# Fitting a minibinder to an aromatic surface edged with charge

How does a small protein cover tryptophans, phenylalanines and leucines while also satisfying the acidic and basic side chains among them? Nonpolar groups favor being shielded from water, but burying a charge without a partner is costly. That is the problem posed by this site on a PE domain-containing protein from an unclassified Microbacterium.

The target sequence, possibly one domain of the protein: MGDGFAVDVSALRSDVARWTDWSSRLTAEDGGLASTLDPWAFSDQPGFEQVRADYVAKLGHLRREVSAGSRAMQAIADRLDEVASAYEEAEAQTEAIVERAGS

The starting 79-residue minibinder: SKERIRILKERIKEVENKIKKLEKKLAEAKERLKKEGDSHERGMIKMEIFVIKVLIALLKVMLSALEAMLAAREAALAQ

The two are predicted to dock like this:
Amino acid sequence: MGDGFAVDVSALRSDVARWTDWSSRLTAEDGGLASTLDPWAFSDQPGFEQVRADYVAKLGHLRREVSAGSRAMQAIADRLDEVASAYEEAEAQTEAIVERAGS
Amino acid sequence: SKERIRILKERIKEVENKIKKLEKKLAEAKERLKKEGDSHERGMIKMEIFVIKVLIALLKVMLSALEAMLAAREAALAQ
Repeated sequence: MGDGFAVDVSALRSDVARWTDWSSRLTAEDGGLASTLDPWAFSDQPGFEQVRADYVAKLGHLRREVSAGSRAMQAIADRLDEVASAYEEAEAQTEAIVERAGS
Repeated sequence: SKERIRILKERIKEVENKIKKLEKKLAEAKERLKKEGDSHERGMIKMEIFVIKVLIALLKVMLSALEAMLAAREAALAQ
């Protein structure tokens, strides 16, 4: 009854945490990819420069998409956090008005 | 050298274990989606599934690179 429009701040904060965690996981794996392809891994083997170049090119596109996704997820988290904070402020103002009226 | 081959083998195993753990989480998330009726929560589970699939795809590309590096170094060492 009536929960289609209700704003549950606790649920919003939980969603913020989930979006933030997903963003962080994407960032962490992107960093792991960068370190795996460091130059020492290919530096002393004949013929490796083209193999390295081919894999770096394949990863470059994926890494750009992952970075964009991570930023989008963090932006969503930030927006939800702002909504939750605004709702909490409105609830506090209403509560203060009610308390003054009752005293 | 043999040290670089050992390091590559350890990294390959580490990546394979991460993929295995993520594949388990993917299967679990898909089962949760089958049971979830709430529209909002279904959307959140679908996003979780998408994130896990992206992470697996990234790790699989990394695994392919590590395996190529290992194969080439083992071939060079045999010379």

Nothing here is measured at the bench; structures and binding effects alike are computed. Each trial mutates the parent sequence, meaning the best design so far, and is compared with it.

## Trial 1: E48A and A72S

Q: What do E48A and A72S do on the binder's second helix?

A: The variant ranks worse. In the parent sequence, E48 rests against target W22 and A72 against target F48. The variant cannot be placed reliably on the target, and neither mutation can be blamed alone.

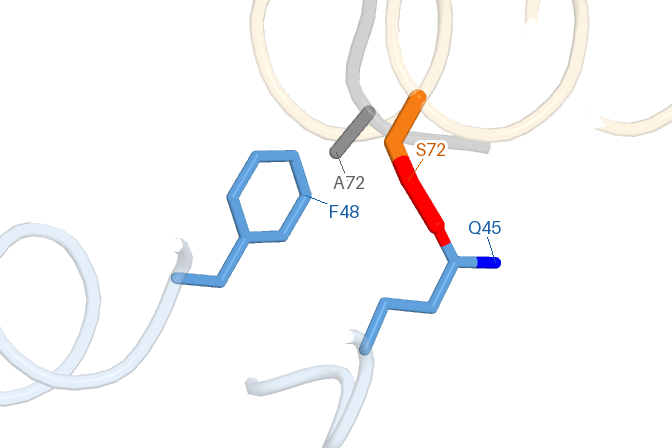
A72S with target Q45 and F48, showing the old side chain in gray, the new in orange and target residues in blue. The close-ups each come from a single predicted structure, whose polar contacts are dashed; only those that persist from model to model count as bonds in the text.

## Trial 2: V51L

Q: How does V51L, one carbon larger, fare?

A: It gives a poorer predicted binder. The valine sits against target W22 and M73. Leucine may fit that space badly, though its contacts are too uncertain to tell.

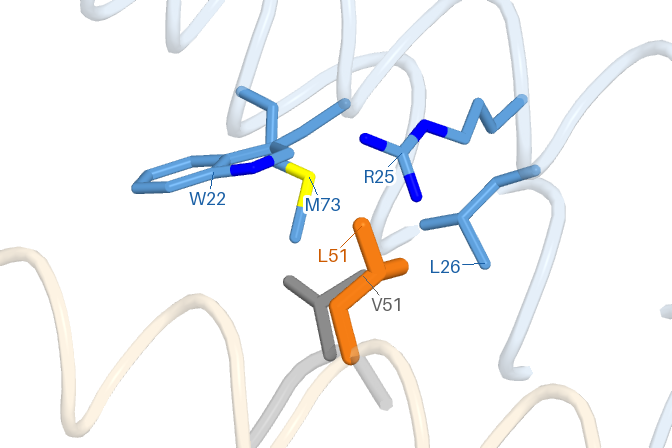
V51L beside target W22, R25, L26 and M73.

## Trial 3: M62R

Q: What happens when M62R introduces a positive charge?

A: The design ranks far better and becomes the parent sequence. Methionine touches target L33 and T36. Arginine keeps both, reaches target G32, hydrogen-bonds to T36 and forms a salt bridge with target E29. Its long stem and charged tip probably suit this mixed patch.

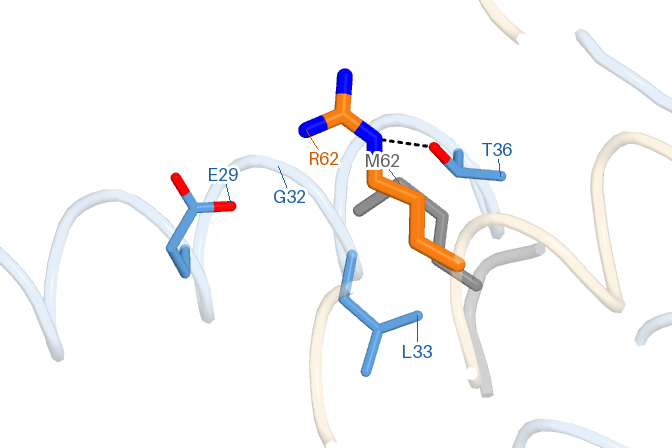
M62R with target E29, G32, L33 and T36.

## Trial 4: A65H and R73T

Q: How do A65H and R73T compare?

A: They are predicted to be very damaging. Histidine keeps alanine's contact with target Y55 and adds the target's V51. Threonine only grazes target Q45, losing arginine's salt bridge to target D44 and hydrogen bond to the target A41 backbone. Either mutation could be responsible.

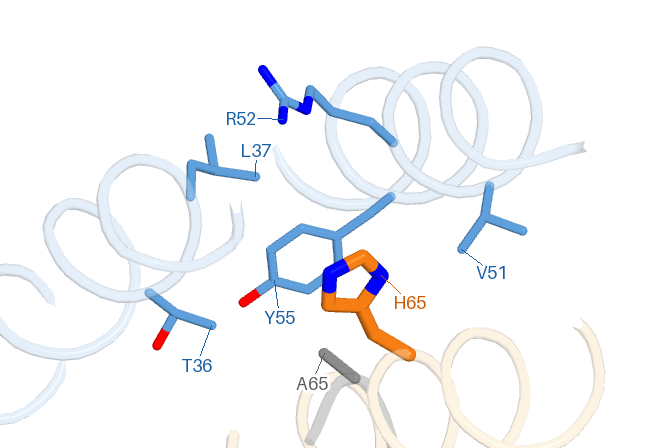
A65H among target T36, L37, V51, R52 and Y55.

## Trial 5: M44I, V61I and R73A

Q: What follows from combining M44I, V61I and R73A?

A: The combination ranks far worse. In the parent sequence, M44 spans target D15, R18, W19 and W22, V61 meets target L33 and L59, and R73 pairs with target D44. No dependable complex emerges to show which change matters.

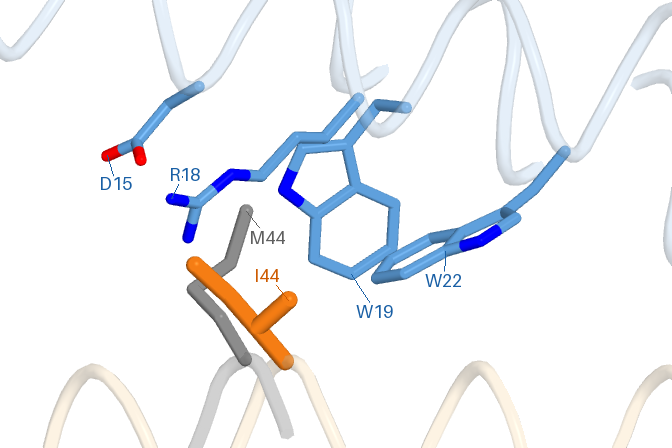
M44I with target D15, R18, W19 and W22.

## Trial 6: H40L

Q: What does H40L, a polar-to-nonpolar swap, do?

A: The predicted effect is strongly negative. Histidine hydrogen-bonds to target D15, which a leucine side chain cannot do. That loss is a plausible cause, although the variant's placement is uncertain.

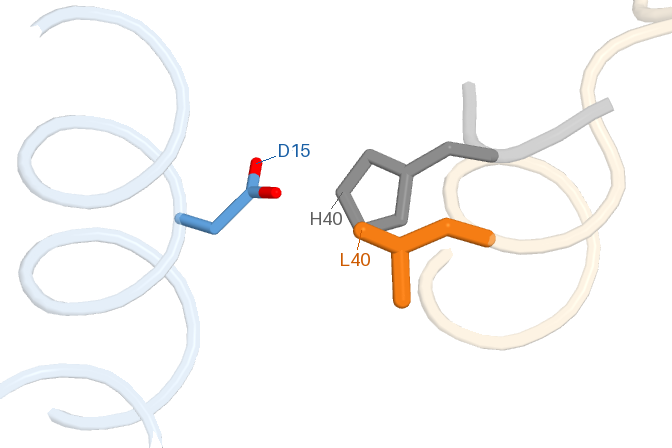
H40L next to target D15.

## Trial 7: L55Y

Q: How does an aromatic ring fare in L55Y?

A: This is a much poorer predicted binder. Leucine lies against target R25, L26 and E29. Tyrosine may be too bulky there, but there is no trustworthy bound structure to confirm it.

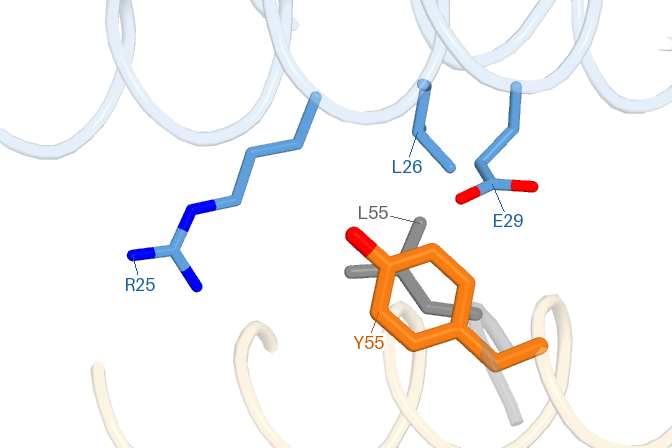
L55Y with target R25, L26 and E29.

## Trial 8: A65I and R73Q

Q: What about A65I with R73Q?

A: The pair ranks better, and both mutations carry forward. Where alanine reaches only target Y55, isoleucine also meets target T36 and L59, plausibly filling nonpolar space. Glutamine trades arginine's salt bridge with target D44 for a hydrogen bond and touches target W40. Binder R4 now pairs with D44, perhaps compensating.

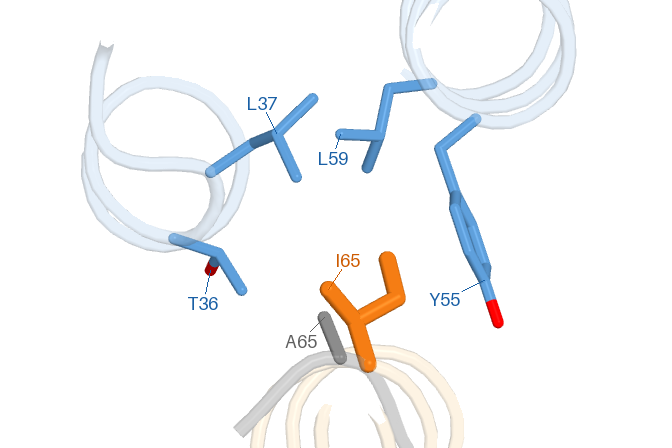
A65I among target T36, L37, Y55 and L59.

## Trial 9: R62K and L66S

Q: How do R62K and L66S affect the design?

A: It ranks far worse. Lysine keeps the charge and touches target T36, but loses the salt bridge with target E29 and the contacts with target G32 and L33. Serine only skims T36, where leucine rests against it. Charge alone may not replace arginine, though L66S could share the blame.

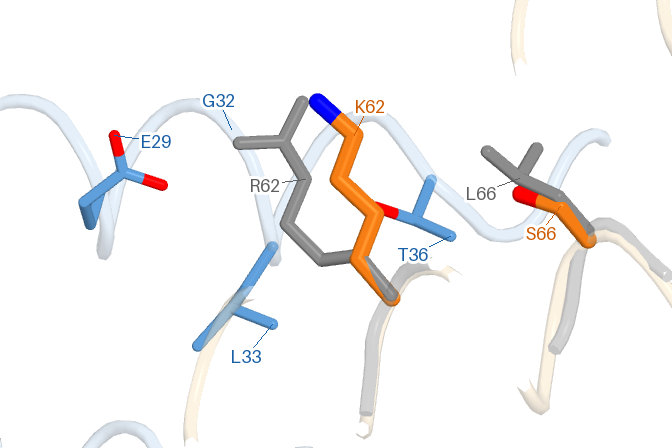
R62K and L66S with target E29, G32, L33 and T36.

## Trial 10: I5K, M47L and M69A

Q: What comes of I5K, M47L and M69A?

A: Their predicted effect is negative. Binder position 5 has no lasting target contact either way, and L47 retains target W19 and W22. M69 spreads across target loop residues L37, D38, W40, A41 and F42, whereas alanine keeps only F42. That shrinkage is the likeliest cause, but it is not isolated.

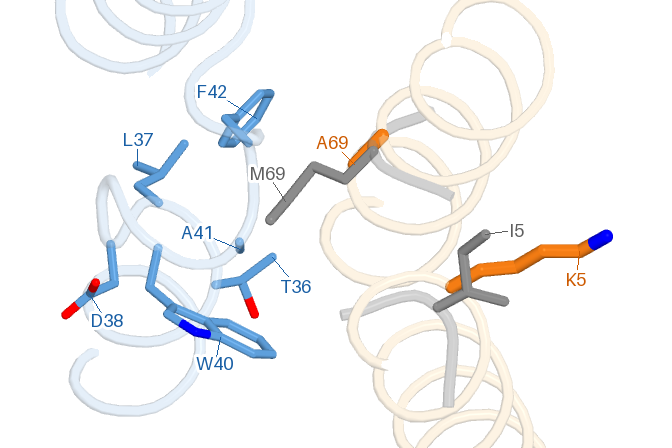
M69A and I5K, with target T36, L37, D38, W40, A41 and F42.

## Trial 11: M69Q and A72V

Q: Where do M69Q and A72V land?

A: They are predicted to be tolerated, and the parent sequence stays. Glutamine loses target D38 and W40 but keeps methionine's other loop contacts and hydrogen-bonds to the target T36 backbone. Valine adds target F48, while a backbone hydrogen bond to target Q45 disappears. Gains and losses may cancel.

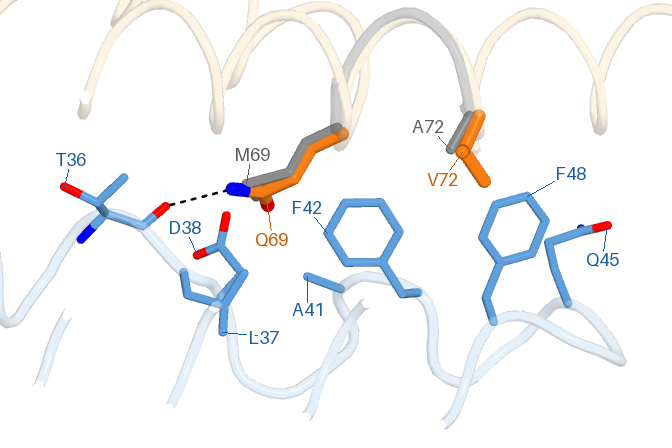
M69Q and A72V with target T36, L37, D38, A41, F42, Q45 and F48.

## Trial 12: S1D and E23K

Q: Do the charge changes S1D and E23K matter?

A: The ranking is essentially unchanged, and neither is kept. Neither position steadily engages the target before or after.

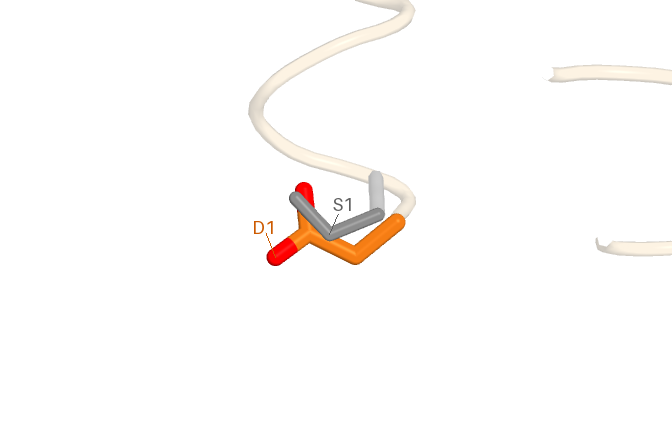
S1D, with no target residue near enough to draw.

## Trial 13: L8V, E41W and Q73Y

Q: What is the effect of L8V, E41W and Q73Y?

A: The variant ranks about level, so the parent sequence stands. Valine loses leucine's contact with target W40, and tryptophan gives up glutamate's salt bridge with target R18. Tyrosine hydrogen-bonds to target D38 and W40 instead of D44, possibly offsetting those losses.

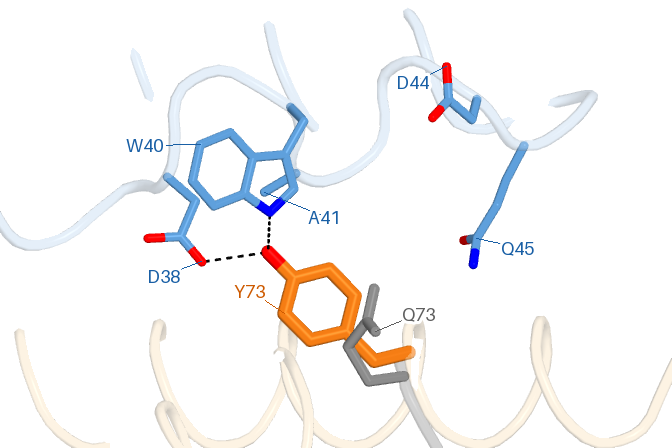
Q73Y with target D38, W40, A41, D44 and Q45.

## Trial 14: K25E, A57Y and A72V

Q: How do K25E, A57Y and A72V fare together?

A: They are predicted to be advantageous, and all enter the parent sequence. Binder positions 25 and 57 start without steady contacts; now E25 forms a salt bridge with target R25, and Y57 brushes target L62. V72 keeps target F42 and exchanges target Q45 for F48. The new charge pair is a plausible contributor, though untested alone.

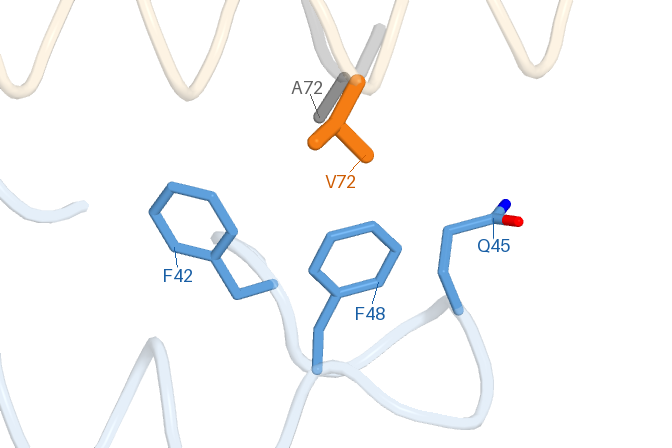
A72V beside target F42, Q45 and F48.

## Trial 15: R4V, E25Y and M44H

Q: What do R4V, E25Y and M44H bring?

A: The result is a far poorer predicted binder. The mutations remove the charges paired with target D44 and R25, plus the methionine lying across target D15, R18 and W22. The bound arrangement is unresolved, so their shares are unknown.

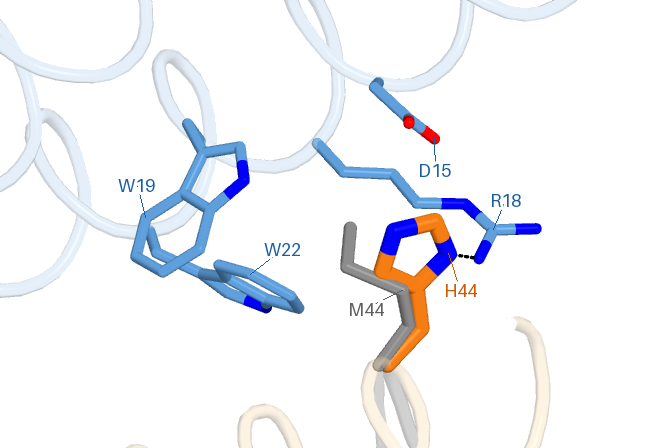
M44H with target D15, R18, W19 and W22.

## Trial 16: R4K and M47F

Q: How does the design respond to R4K and M47F?

A: The predicted effect is neutral, and neither is adopted. Lysine preserves arginine's contact with target W40 and salt bridge with target D44. Phenylalanine keeps target W19 and W22 and reaches target M73, which binder V51 loses.

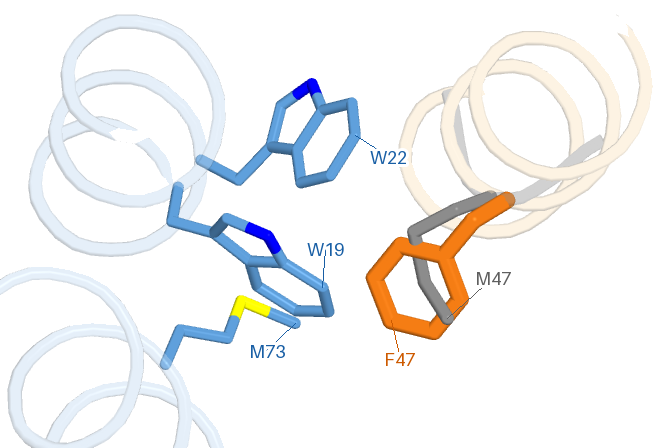
M47F with target W19, W22 and M73.

## The design with K25E, A57Y, M62R, A65I, A72V and R73Q

The best design comes from trial 14 and ranks far better than the start, with a confidently predicted interface.

Its sequence: SKERIRILKERIKEVENKIKKLEKELAEAKERLKKEGDSHERGMIKMEIFVIKVLIYLLKVRLSILEAMLAVQEAALAQ

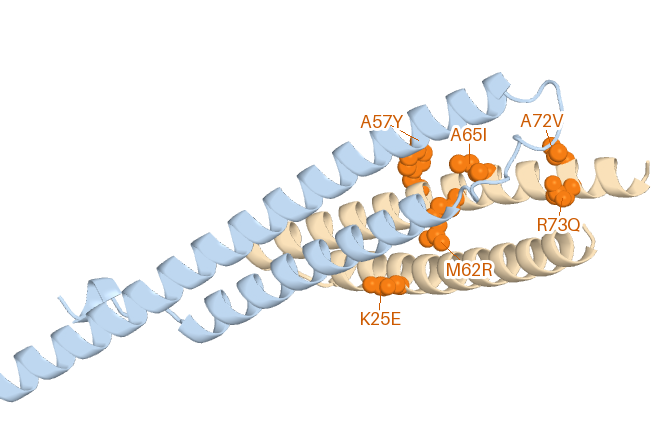
The whole final complex, with the target pale blue, the binder pale orange and side chains that differ from the start as orange spheres.

## What this target wants from a binder

The predictions favor a second helix with a largely nonpolar face. Binder M44, M47 and V51 cover the area around target W22, L55 and L58 continue the stripe, and I65 meets target Y55 and L59. Farther along, a long side chain at binder position 69 follows the target loop, and V72 sits against target F42 and F48.

Around that face, they favor matched polar partners. The clearest is binder R62, which combines nonpolar contact with a salt bridge to target E29. Binder H40 serves target D15, E25 serves target R25, and either arginine or lysine at binder position 4 serves target D44.

The predictions argue against V51L, L55Y and H40L, each tested alone. With less certainty, since the mutations come in groups, they also disfavor replacing binder M44 or R62, placing histidine at 65 or serine at 72, and cutting positions 48, 66, 69 or 73 down to small side chains.